# Mutations in an antibody Fv directed at a phage protein

The antibody covered a surface built mainly from strands and adjoining loops, where acidic side chains lay beside exposed aromatic ones. The target was a phage protein from unclassified Caudoviricetes, possibly a single domain of it. All structures and effects on binding were computed by a predictive model, not measured.

Target: MSIKSELREYAQEQYDPVKEKIIDSIRDSIRGGESNTKVYWASWGYDEVVPSFSLIDKVMNEIDLPYEHDFGNESIGVSIDISELYERGE

Starting Fv: VH: QVQLQESGPGLVKPSETLSLTCTVSGGSLSGNSSSWVRQPPGKGLEWIGYIANGRSIYYNPSLKSRLTISVDMSKSQFSLTLSSATAADTAVYYCARADYELRINGFAYWGQGTLVTVSS VL: DIVMTQSPLSLPVTPGEPASISCRSSQSLLDEYGDEKLAWYLQKPGQSPQLLIYLVSKRLSGVPDRFSGSGSGTDFTLKISRVEAEDVGVYYCMQRDFSSATFGQGTRLEIK

Modelled complex:
């Protein structure tokens, strides 16, 4: 495996957990009939790596839903508008 | 440095459409939020609406029926139209935006503001 | 529909004295992670508004440390420990959430 291939795998290892958490949260919101999903990573949580805004942007560009960055004193996150997912495929 | 500049006609006739553009330089519309805010002469600030990440648009409910916000990502511009203008729409119009890279979710940057007068 | 209510609406202050401005929201601004997206702005005469404080108490870089913000839930306060002549203007609180923002009606601070 080339160094470039190893670095690609490392990048994917950072990307995939962020995407999974966002998608799981959207699924939960859909089950609850919500029009919005909020996903947070707490900087004080010791079993959770906090993503950069840039990494969140990459994931959200793939998901292609309207979103805004969100953050507090010790948290970073994203607020996602999922209301278009309930529109009939018209 | 991020800079914002409002442009558009300063005079609008009653019943016509008020139209403004904000040009953002030194930063991107994606990955941030940009707002329109207005201030009638001698009065307080009123949020009009915003565009999040260059594509999610939210409106003040009191204006929503007359209001359109749009974006041109290639020109780094976002625009406001307010149909059926009345004298009550006379105000200084500002564009404003956050700075998410610096973790500032308040409106850290403001344009100079442009007065729009709705008058016969 | 969150309403932001400021008091007082007019605040004459002797230079060197402290000032305190109250802002109340019609409902709690506390989110599920314990944060409130409450900001304070100053509009000096003839100028655009400028951000002073965000997230209740975070001072924007370059804002003098005589400005401080505090509060939680529905009650928030901006304090100026020693008012200077350059502090004259109208102060606004603002809440924002994902889909909206709301300003208070403003507090005019002036030197008496």
């Amino acid at each position: 495996m080339s160094i470039k291939s190893e670095l690609r795998e490392y990048a994917q290892e950072q990307y995939d957990p962020v995407k999974e958490k966002i998608i799981d949260s959207i699924r939960d919101s859909i089950r609850g009939g919500e029009s919005n999903t909020k996903v947070y990573w707490a900087s004080w949580g010791y079993d959770e790596v906090v993503p950069s805004f840039s990494l969140i942007d990459k994931v959200m560009n793939e998901i292609d839903l309207p979103y805004e960055h969100d953050f507090g004193n010790e948290s970073i996150g994203v607020s996602i508008d999922i209301s278009e997912l309930y529109e009939r495929g018209e | 440095q991020v800079q914002l500049q409002e442009s558009g006609p300063g005079l609008v006739k009653p019943s016509e459409t008020l139209s403004l553009t904000c040009t953002v330089s030194g930063g991107s519309l994606s990955g941030n939020s940009s707002s329109w805010v207005r201030q009638p002469p001698g009065k307080g600030l009123e949020w009009i609406g915003y565009i999040a990440n260059g594509r999610s648009i939210y409106y003040n409910p009191s204006l929503k029926s007359r209001l359109t916000i749009s974006v041109d990502m290639s020109k780094s511009q976002f625009s406001l139209t307010l149909s059926s203008a009345t004298a009550a729409d006379t105000a200084v119009y500002y564009c404003a935006r956050a700075d998410y890279e610096l973790r500032i979710n308040g409106f850290a940057y403001w344009g100079q503001g442009t007065l729009v007068t709705v008058s016969s | 529909d969150i309403v932001m209510t400021q008091s007082p609406l007019s605040l004459p202050v002797t230079p060197g004295e402290p000032a305190s401005i109250s802002c109340r929201s019609s409902q709690s601004l506390l989110d599920e992670y314990g944060d409130e997206k409450l900001a304070w702005y100053l509009q000096k005469p003839g100028q655009s508004p400028q951000l002073l404080i965000y997230l209740v108490s975070k001072r924007l870089s370059g804002v003098p440390d005589r400005f401080s913000g505090s509060g939680s839930g529905t009650d928030f306060t901006l304090k100026i420990s020693r008012v200077e002549a350059e502090d004259v203007g109208v102060y606004y609180c603002m809440q924002r959430d994902f889909s909206s923002a709301t300003f208070g009606q403003g507090t005019r601070l002036e030197i008496k």

Residues are numbered sequentially along each chain, not by an antibody scheme. The starting Fv served as the first working design.

## Candidate 1

Heavy-chain A52->K/S56->E was combined with light-chain F98->Q. A52 had touched target E68, S56 had met P66 and the Y67 backbone, and F98 had rested against E68, S79, I80 and D81.

The candidate was predicted to bind far worse. It had no reliable placement, and although losing the broad phenylalanine contact was a plausible cause, no mutation was isolated.

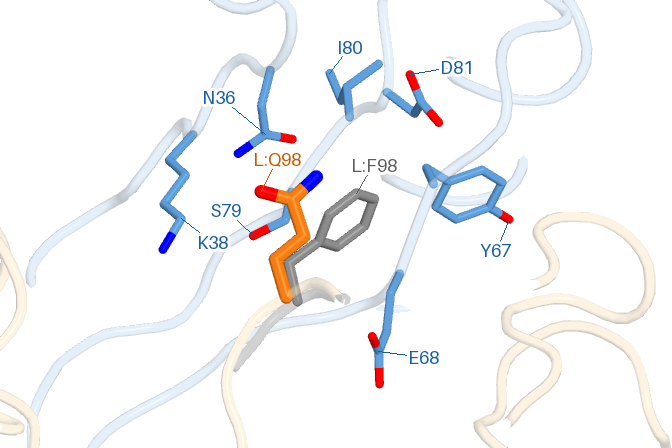
Light-chain F98->Q laid onto the earlier pose near target E68 and S79–D81, with the old side chain gray, the new one orange and target residues blue. Dashes in these pictures mark polar contacts in a single prediction; some don't hold up in repeat predictions, and the text doesn't count them.

## Candidate 2

Heavy-chain R103->L accompanied light-chain Y33->F/L55->Y. R103 had touched target F71 and hydrogen-bonded to the G72 and S75 backbone; Y33 had lain against Y40, and L55 against F71 and G72.

A large predicted loss followed, with the binding mode left uncertain. Leucine could not make arginine's hydrogen bonds, and tyrosine may have crowded the G72 loop.

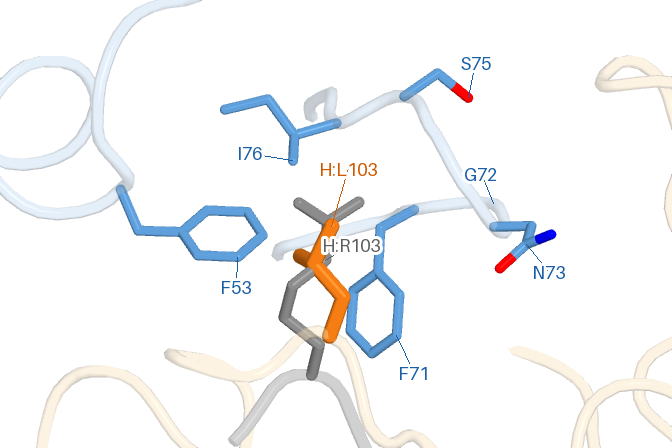
Heavy-chain R103->L near target F71, G72 and S75.

## Candidate 3

Heavy-chain G31->L was paired with light-chain F98->N. The glycine had only grazed target D57 and H69, whereas F98 had spanned E68 and S79–D81.

The modelled interaction got weaker, and no dependable pose emerged. A small amide probably covered the strands poorly, though the leucine could also have contributed.

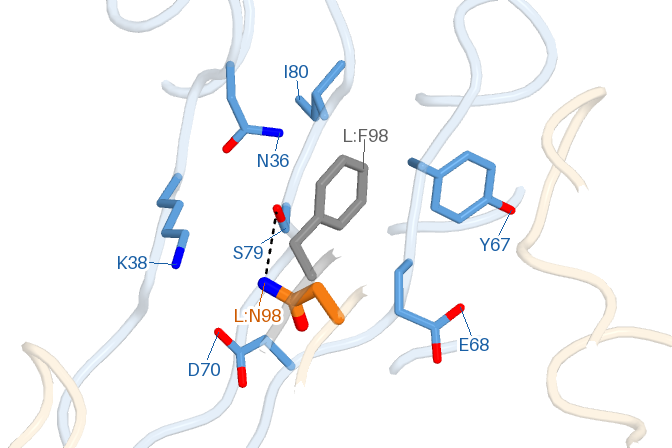
Light-chain F98->N near target E68, S79 and I80.

## Candidate 4

The mutations were heavy-chain Y100->Q and light-chain Y33->L/L55->V. Y100 had hydrogen-bonded to target E68 and leaned on H69 and F71. Y33 had contacted Y40, and L55 had contacted F71 and G72.

The set was expected to reduce affinity sharply. New contacts could not be assigned, but removing two rings and shortening the leucine likely sacrificed much packing.

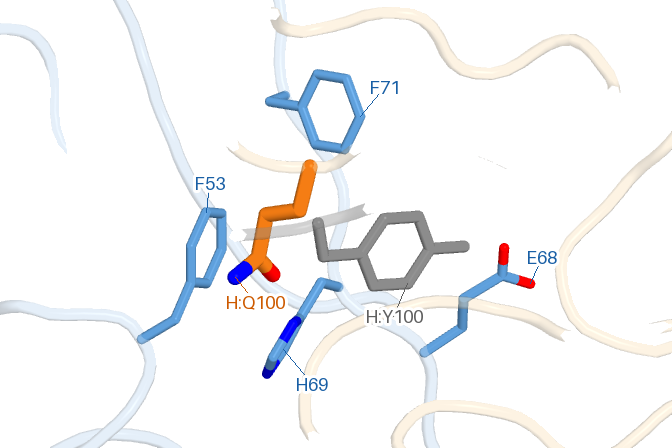
Heavy-chain Y100->Q near target E68, H69 and F71.

## Candidate 5

Heavy-chain N105->I alone altered a residue lying against target F71.

It was predicted to bind worse, without a settled pose. Isoleucine might seem a natural partner for phenylalanine, but its branched shape or lack of polar groups may have fitted this spot poorly.

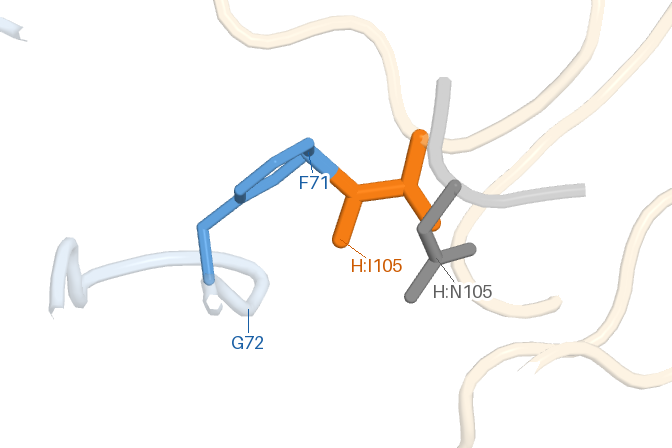
Heavy-chain N105->I beside target F71 and G72.

## Candidate 6

Heavy-chain N105->F joined light-chain R96->E/F98->W. N105 had touched target F71, R96 had formed a salt bridge with E68, and F98 had covered the neighbouring strands.

The modelled interaction became much weaker, and the antibody could not be placed reliably. Glutamate facing E68 would turn attraction into repulsion, and the larger rings may have added crowding.

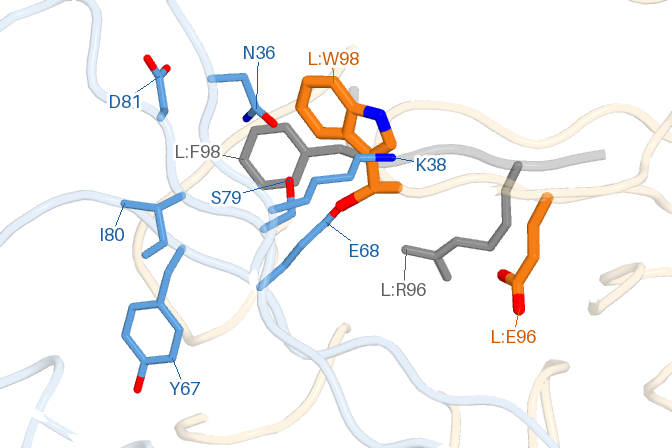
Light-chain R96->E/F98->W near target E68 and S79–D81.

## Candidate 7

Light-chain F98->K replaced only the ring over target E68, S79, I80 and D81.

The result was a large predicted loss and an unresolved pose. Despite the two nearby acids, this site apparently needed a flat nonpolar surface more than a positive charge.

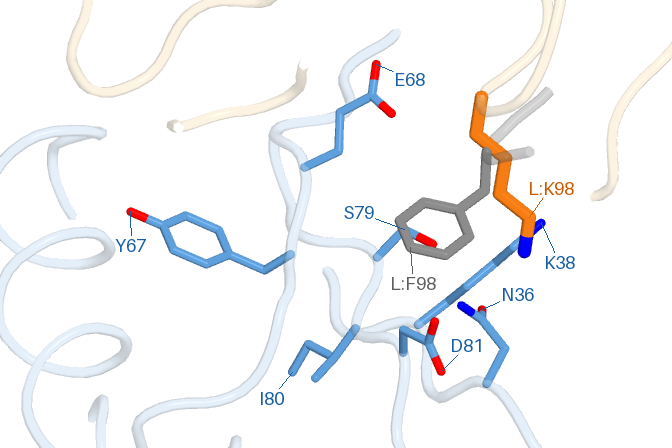
Light-chain F98->K near target E68 and S79–D81.

## Candidate 8

Heavy-chain R55->K and light-chain R96->K exchanged arginines that had formed salt bridges with target D64 and E68, respectively.

The pair was expected to enhance affinity and became the working design. Both lysines kept their salt bridges, while heavy-chain R103 lost its bond to the target S75 backbone. These contacts did not explain the gain.

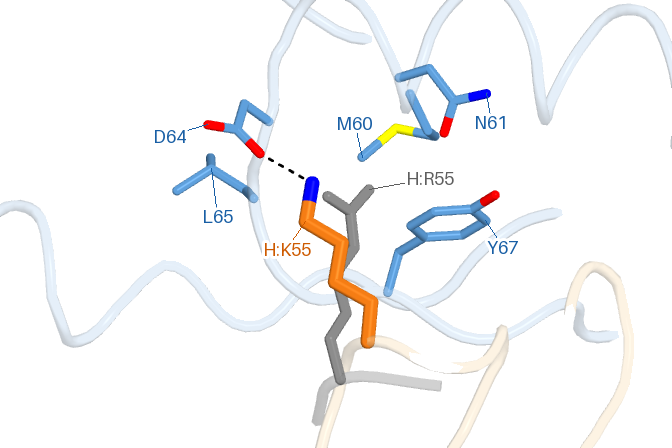
Heavy-chain R55->K near target D64 and L65.

## Candidate 9

Heavy-chain K55->R/R103->Q came with light-chain S99->G. K55 had paired with target D64, R103 had touched F71 and I76, and S99 had just brushed E68.

This combination was predicted to bind far worse. With no trustworthy pose, the cause remained unclear.

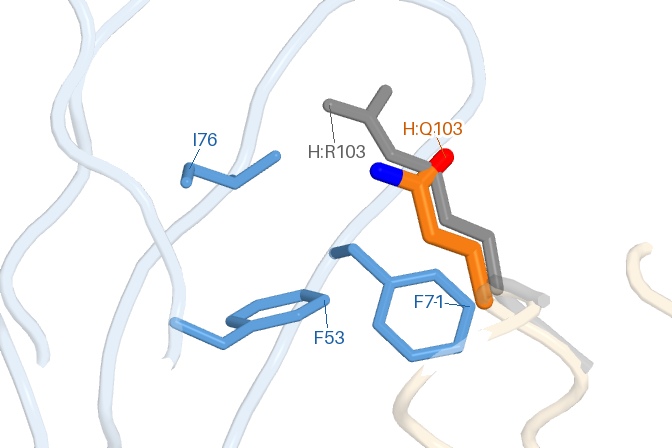
Heavy-chain R103->Q laid onto the earlier pose near target F53, F71 and I76.

## Candidate 10

Heavy-chain R103->Q and light-chain S99->G were applied with heavy-chain K55 retained. As before, R103 had met target F71 and I76, and S99 had skimmed E68.

Predicted binding was essentially unchanged, so the working design stayed. Q103 kept the F71 contact, suggesting that a charge was unnecessary there. Only heavy-chain position 55 distinguished this from candidate 9, a contrast the contacts did not explain.

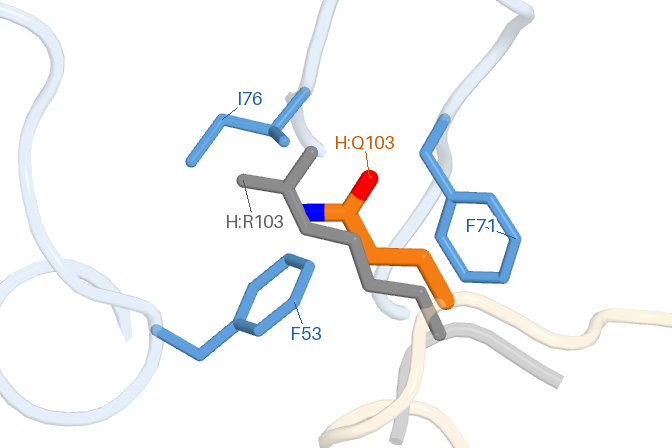
Heavy-chain R103->Q near target F53, F71 and I76.

## Candidate 11

Heavy-chain G54->P/K55->R was combined with light-chain S99->G. G54 had made no lasting target contact, K55 had paired with target D64, and S99 had lain at the edge of E68.

The modelled interaction got stronger, and all three mutations were carried forward. R55 now bridged target D64 and E84, hydrogen-bonded to the D64 backbone and lay along L65 and P66, while heavy-chain S56 left P66. Proline made no steady contact but may have stiffened the loop in a shape that suited arginine.

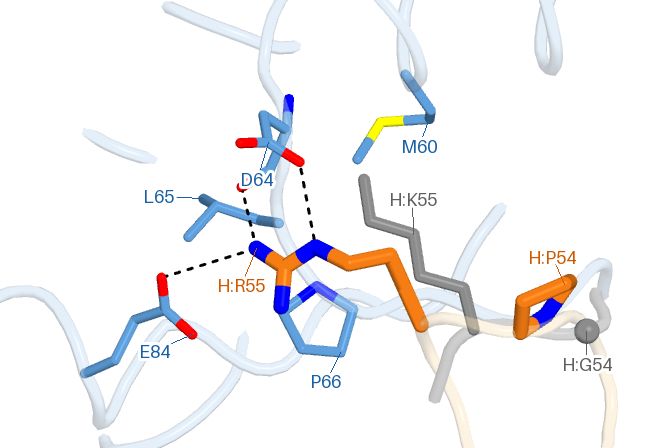
Heavy-chain G54->P/K55->R near target D64, L65, P66 and E84.

## Candidate 12

Heavy-chain A52->L enlarged a small side chain that had touched target E68.

This gave a predicted gain and a new working design. Leucine reached target Y67 and H69, probably filling space that alanine had left open. Heavy-chain N105 gained a hydrogen bond to the target F71 backbone, while heavy-chain N53 lost one to the Y67 backbone.

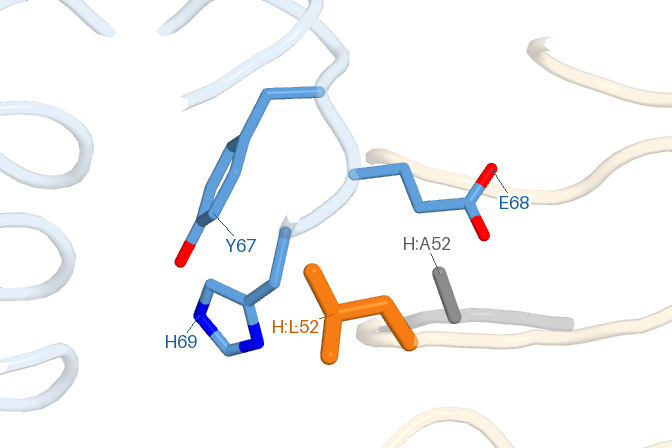
Heavy-chain A52->L beside target Y67, E68 and H69.

## Candidate 13

The mutations were heavy-chain G31->N/N32->Q/N105->I. The G31 backbone had hydrogen-bonded to target H69, N32 had lacked a steady partner, and N105 had touched F71 and bonded to its backbone.

They were expected to reduce affinity. N31 bonded to target D57 instead, Q32 stayed unengaged, and I105 touched F71 without the hydrogen bond. Light-chain D97 and F98 also lost target K38 and N36, respectively. Together these losses probably outweighed the new bond.

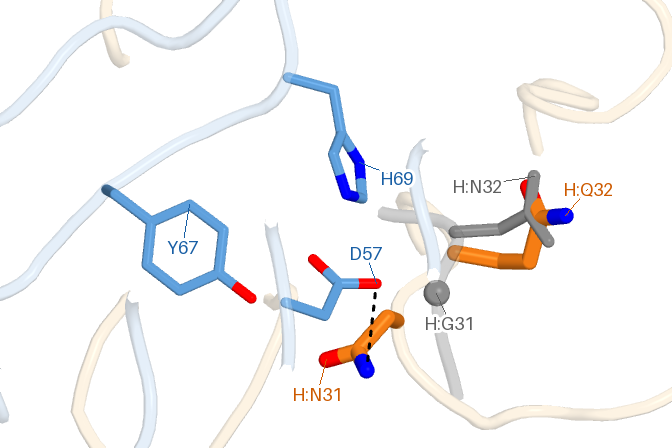
Heavy-chain G31->N/N32->Q near target D57, Y67 and H69.

## Candidate 14

Light-chain Y33->D replaced the ring resting on target Y40.

The modelled interaction held about level, and the mutation was not kept. Aspartate still touched Y40 and hydrogen-bonded to target S75, but both it and light-chain D31 sat near target D70. Repulsion may have cancelled the added bond.

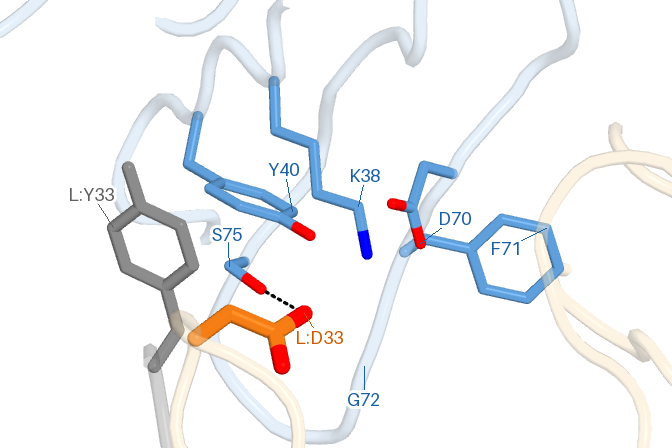
Light-chain Y33->D near target Y40, D70 and S75.

## Candidate 15

Light-chain K37->T/F98->I altered the salt bridge to target D70 and the ring that by then contacted N36, Y67, E68 and S79–D81.

The candidate was predicted to bind much worse. T37 merely grazed target F71, I98 retained only E68 and S79, and heavy-chain R103 left F71. Light-chain Y33 reached target W44, but light-chain D31 approached D70. Lost charge pairing and reduced coverage probably both mattered.

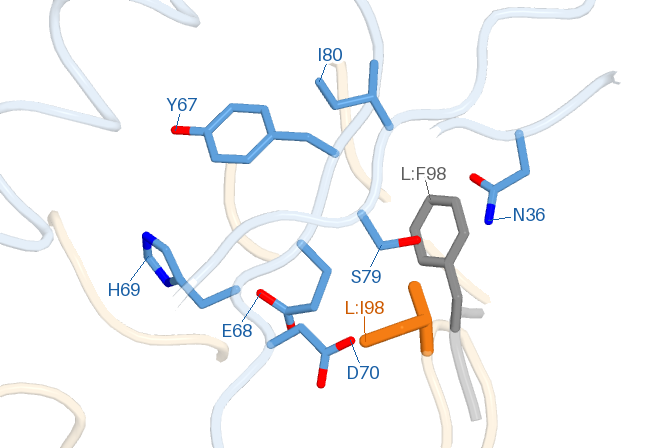
Light-chain F98->I near target N36, Y67, E68, S79 and I80.

## Candidate 16

Heavy-chain S34->K/R103->Q accompanied light-chain K58->N. S34 had no regular target contact, R103 had bonded to target S43 and touched F71, and K58 had only brushed N73.

The set was expected to enhance affinity and became the working design. Q103 lay against target F53 and F71, and N58 hydrogen-bonded to N73. K34 made no steady contact, and light-chain D31 sat near target D70. The neutral amides may have fitted better, though no mutation was isolated.

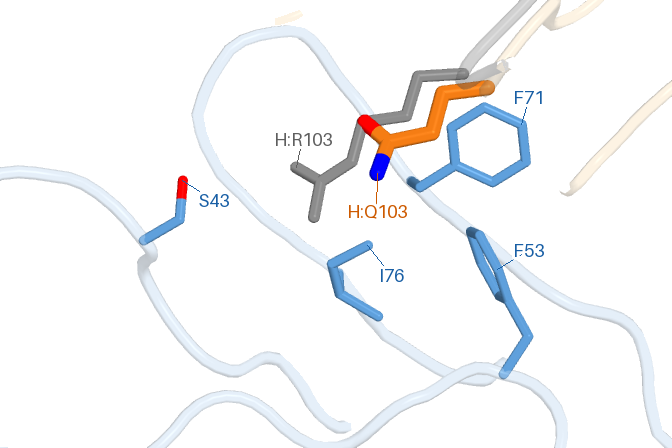
Heavy-chain R103->Q near target S43, F53 and F71.

## Candidate 17

Heavy-chain S33->T/N105->I changed two hydrogen-bonding residues: S33 had bonded to target E68, and N105 to the F71 backbone.

A predicted loss resulted. T33 had no steady target contact, and I105 kept only its packing against F71. The two missing bonds were the likely cost.

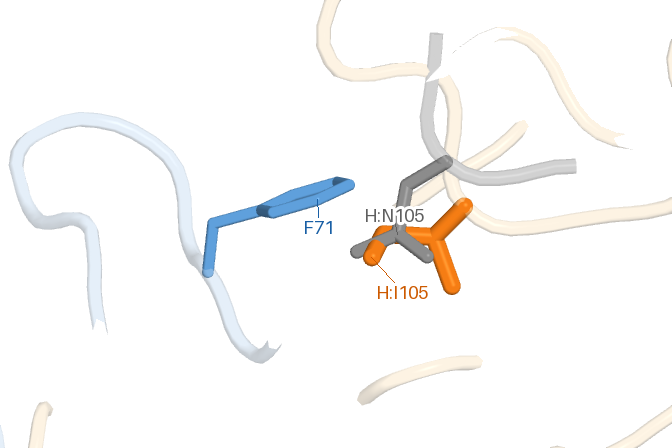
Heavy-chain N105->I beside target F71.

## Candidate 18

The mutations were heavy-chain G31->S/L102->R/N105->I. G31 had lightly touched target D57 and H69, L102 had no lasting partner, and N105 had both touched and bonded to F71.

Expected affinity hardly moved, and the working design was retained. I105 contacted target D70 and F71, while R102 stayed unengaged. S31 and heavy-chain E101 met target F53 as heavy-chain Q103 left it. The added packing may have offset the missing hydrogen bond.

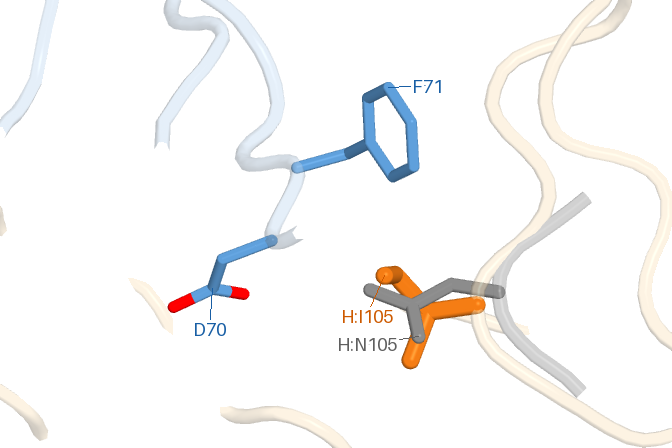
Heavy-chain N105->I beside target D70 and F71.

## Final design and interface requirements

Candidate 16 was the best overall, predicted to bind far better than the starting Fv and with a confidently modelled interface. It carried heavy-chain S34->K/A52->L/G54->P/R103->Q and light-chain K58->N/R96->K/S99->G.

Final Fv: VH: QVQLQESGPGLVKPSETLSLTCTVSGGSLSGNSKSWVRQPPGKGLEWIGYILNPRSIYYNPSLKSRLTISVDMSKSQFSLTLSSATAADTAVYYCARADYELQINGFAYWGQGTLVTVSS VL: DIVMTQSPLSLPVTPGEPASISCRSSQSLLDEYGDEKLAWYLQKPGQSPQLLIYLVSNRLSGVPDRFSGSGSGTDFTLKISRVEAEDVGVYYCMQKDFGSATFGQGTRLEIK

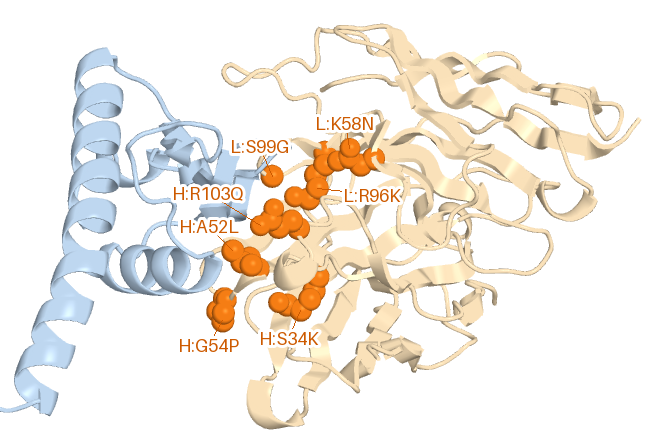
The final complex, with the target pale blue, the binder pale orange and side chains differing from the start as orange spheres.

The predictions favored positive charges facing the target's acids: light-chain K96 at E68, light-chain K37 at D70, and heavy-chain R55, beside P54, at D64 and E84. They favored broad nonpolar cover from light-chain F98 across the strands, heavy-chain L52 at target Y67 and H69, and heavy-chain Y100 at target F53, H69 and F71. Neutral hydrogen-bonding groups completed the interface, with heavy-chain S33 at target E68, heavy-chain N105 at the target F71 backbone and light-chain N58 at target N73.

The predictions argued against replacing light-chain F98, since every candidate that did so lost ground, although only lysine was tested alone. They also disfavored removing or reversing the charges facing target E68 and D70, and trading heavy-chain N105 for isoleucine, which at best broke even alongside other mutations.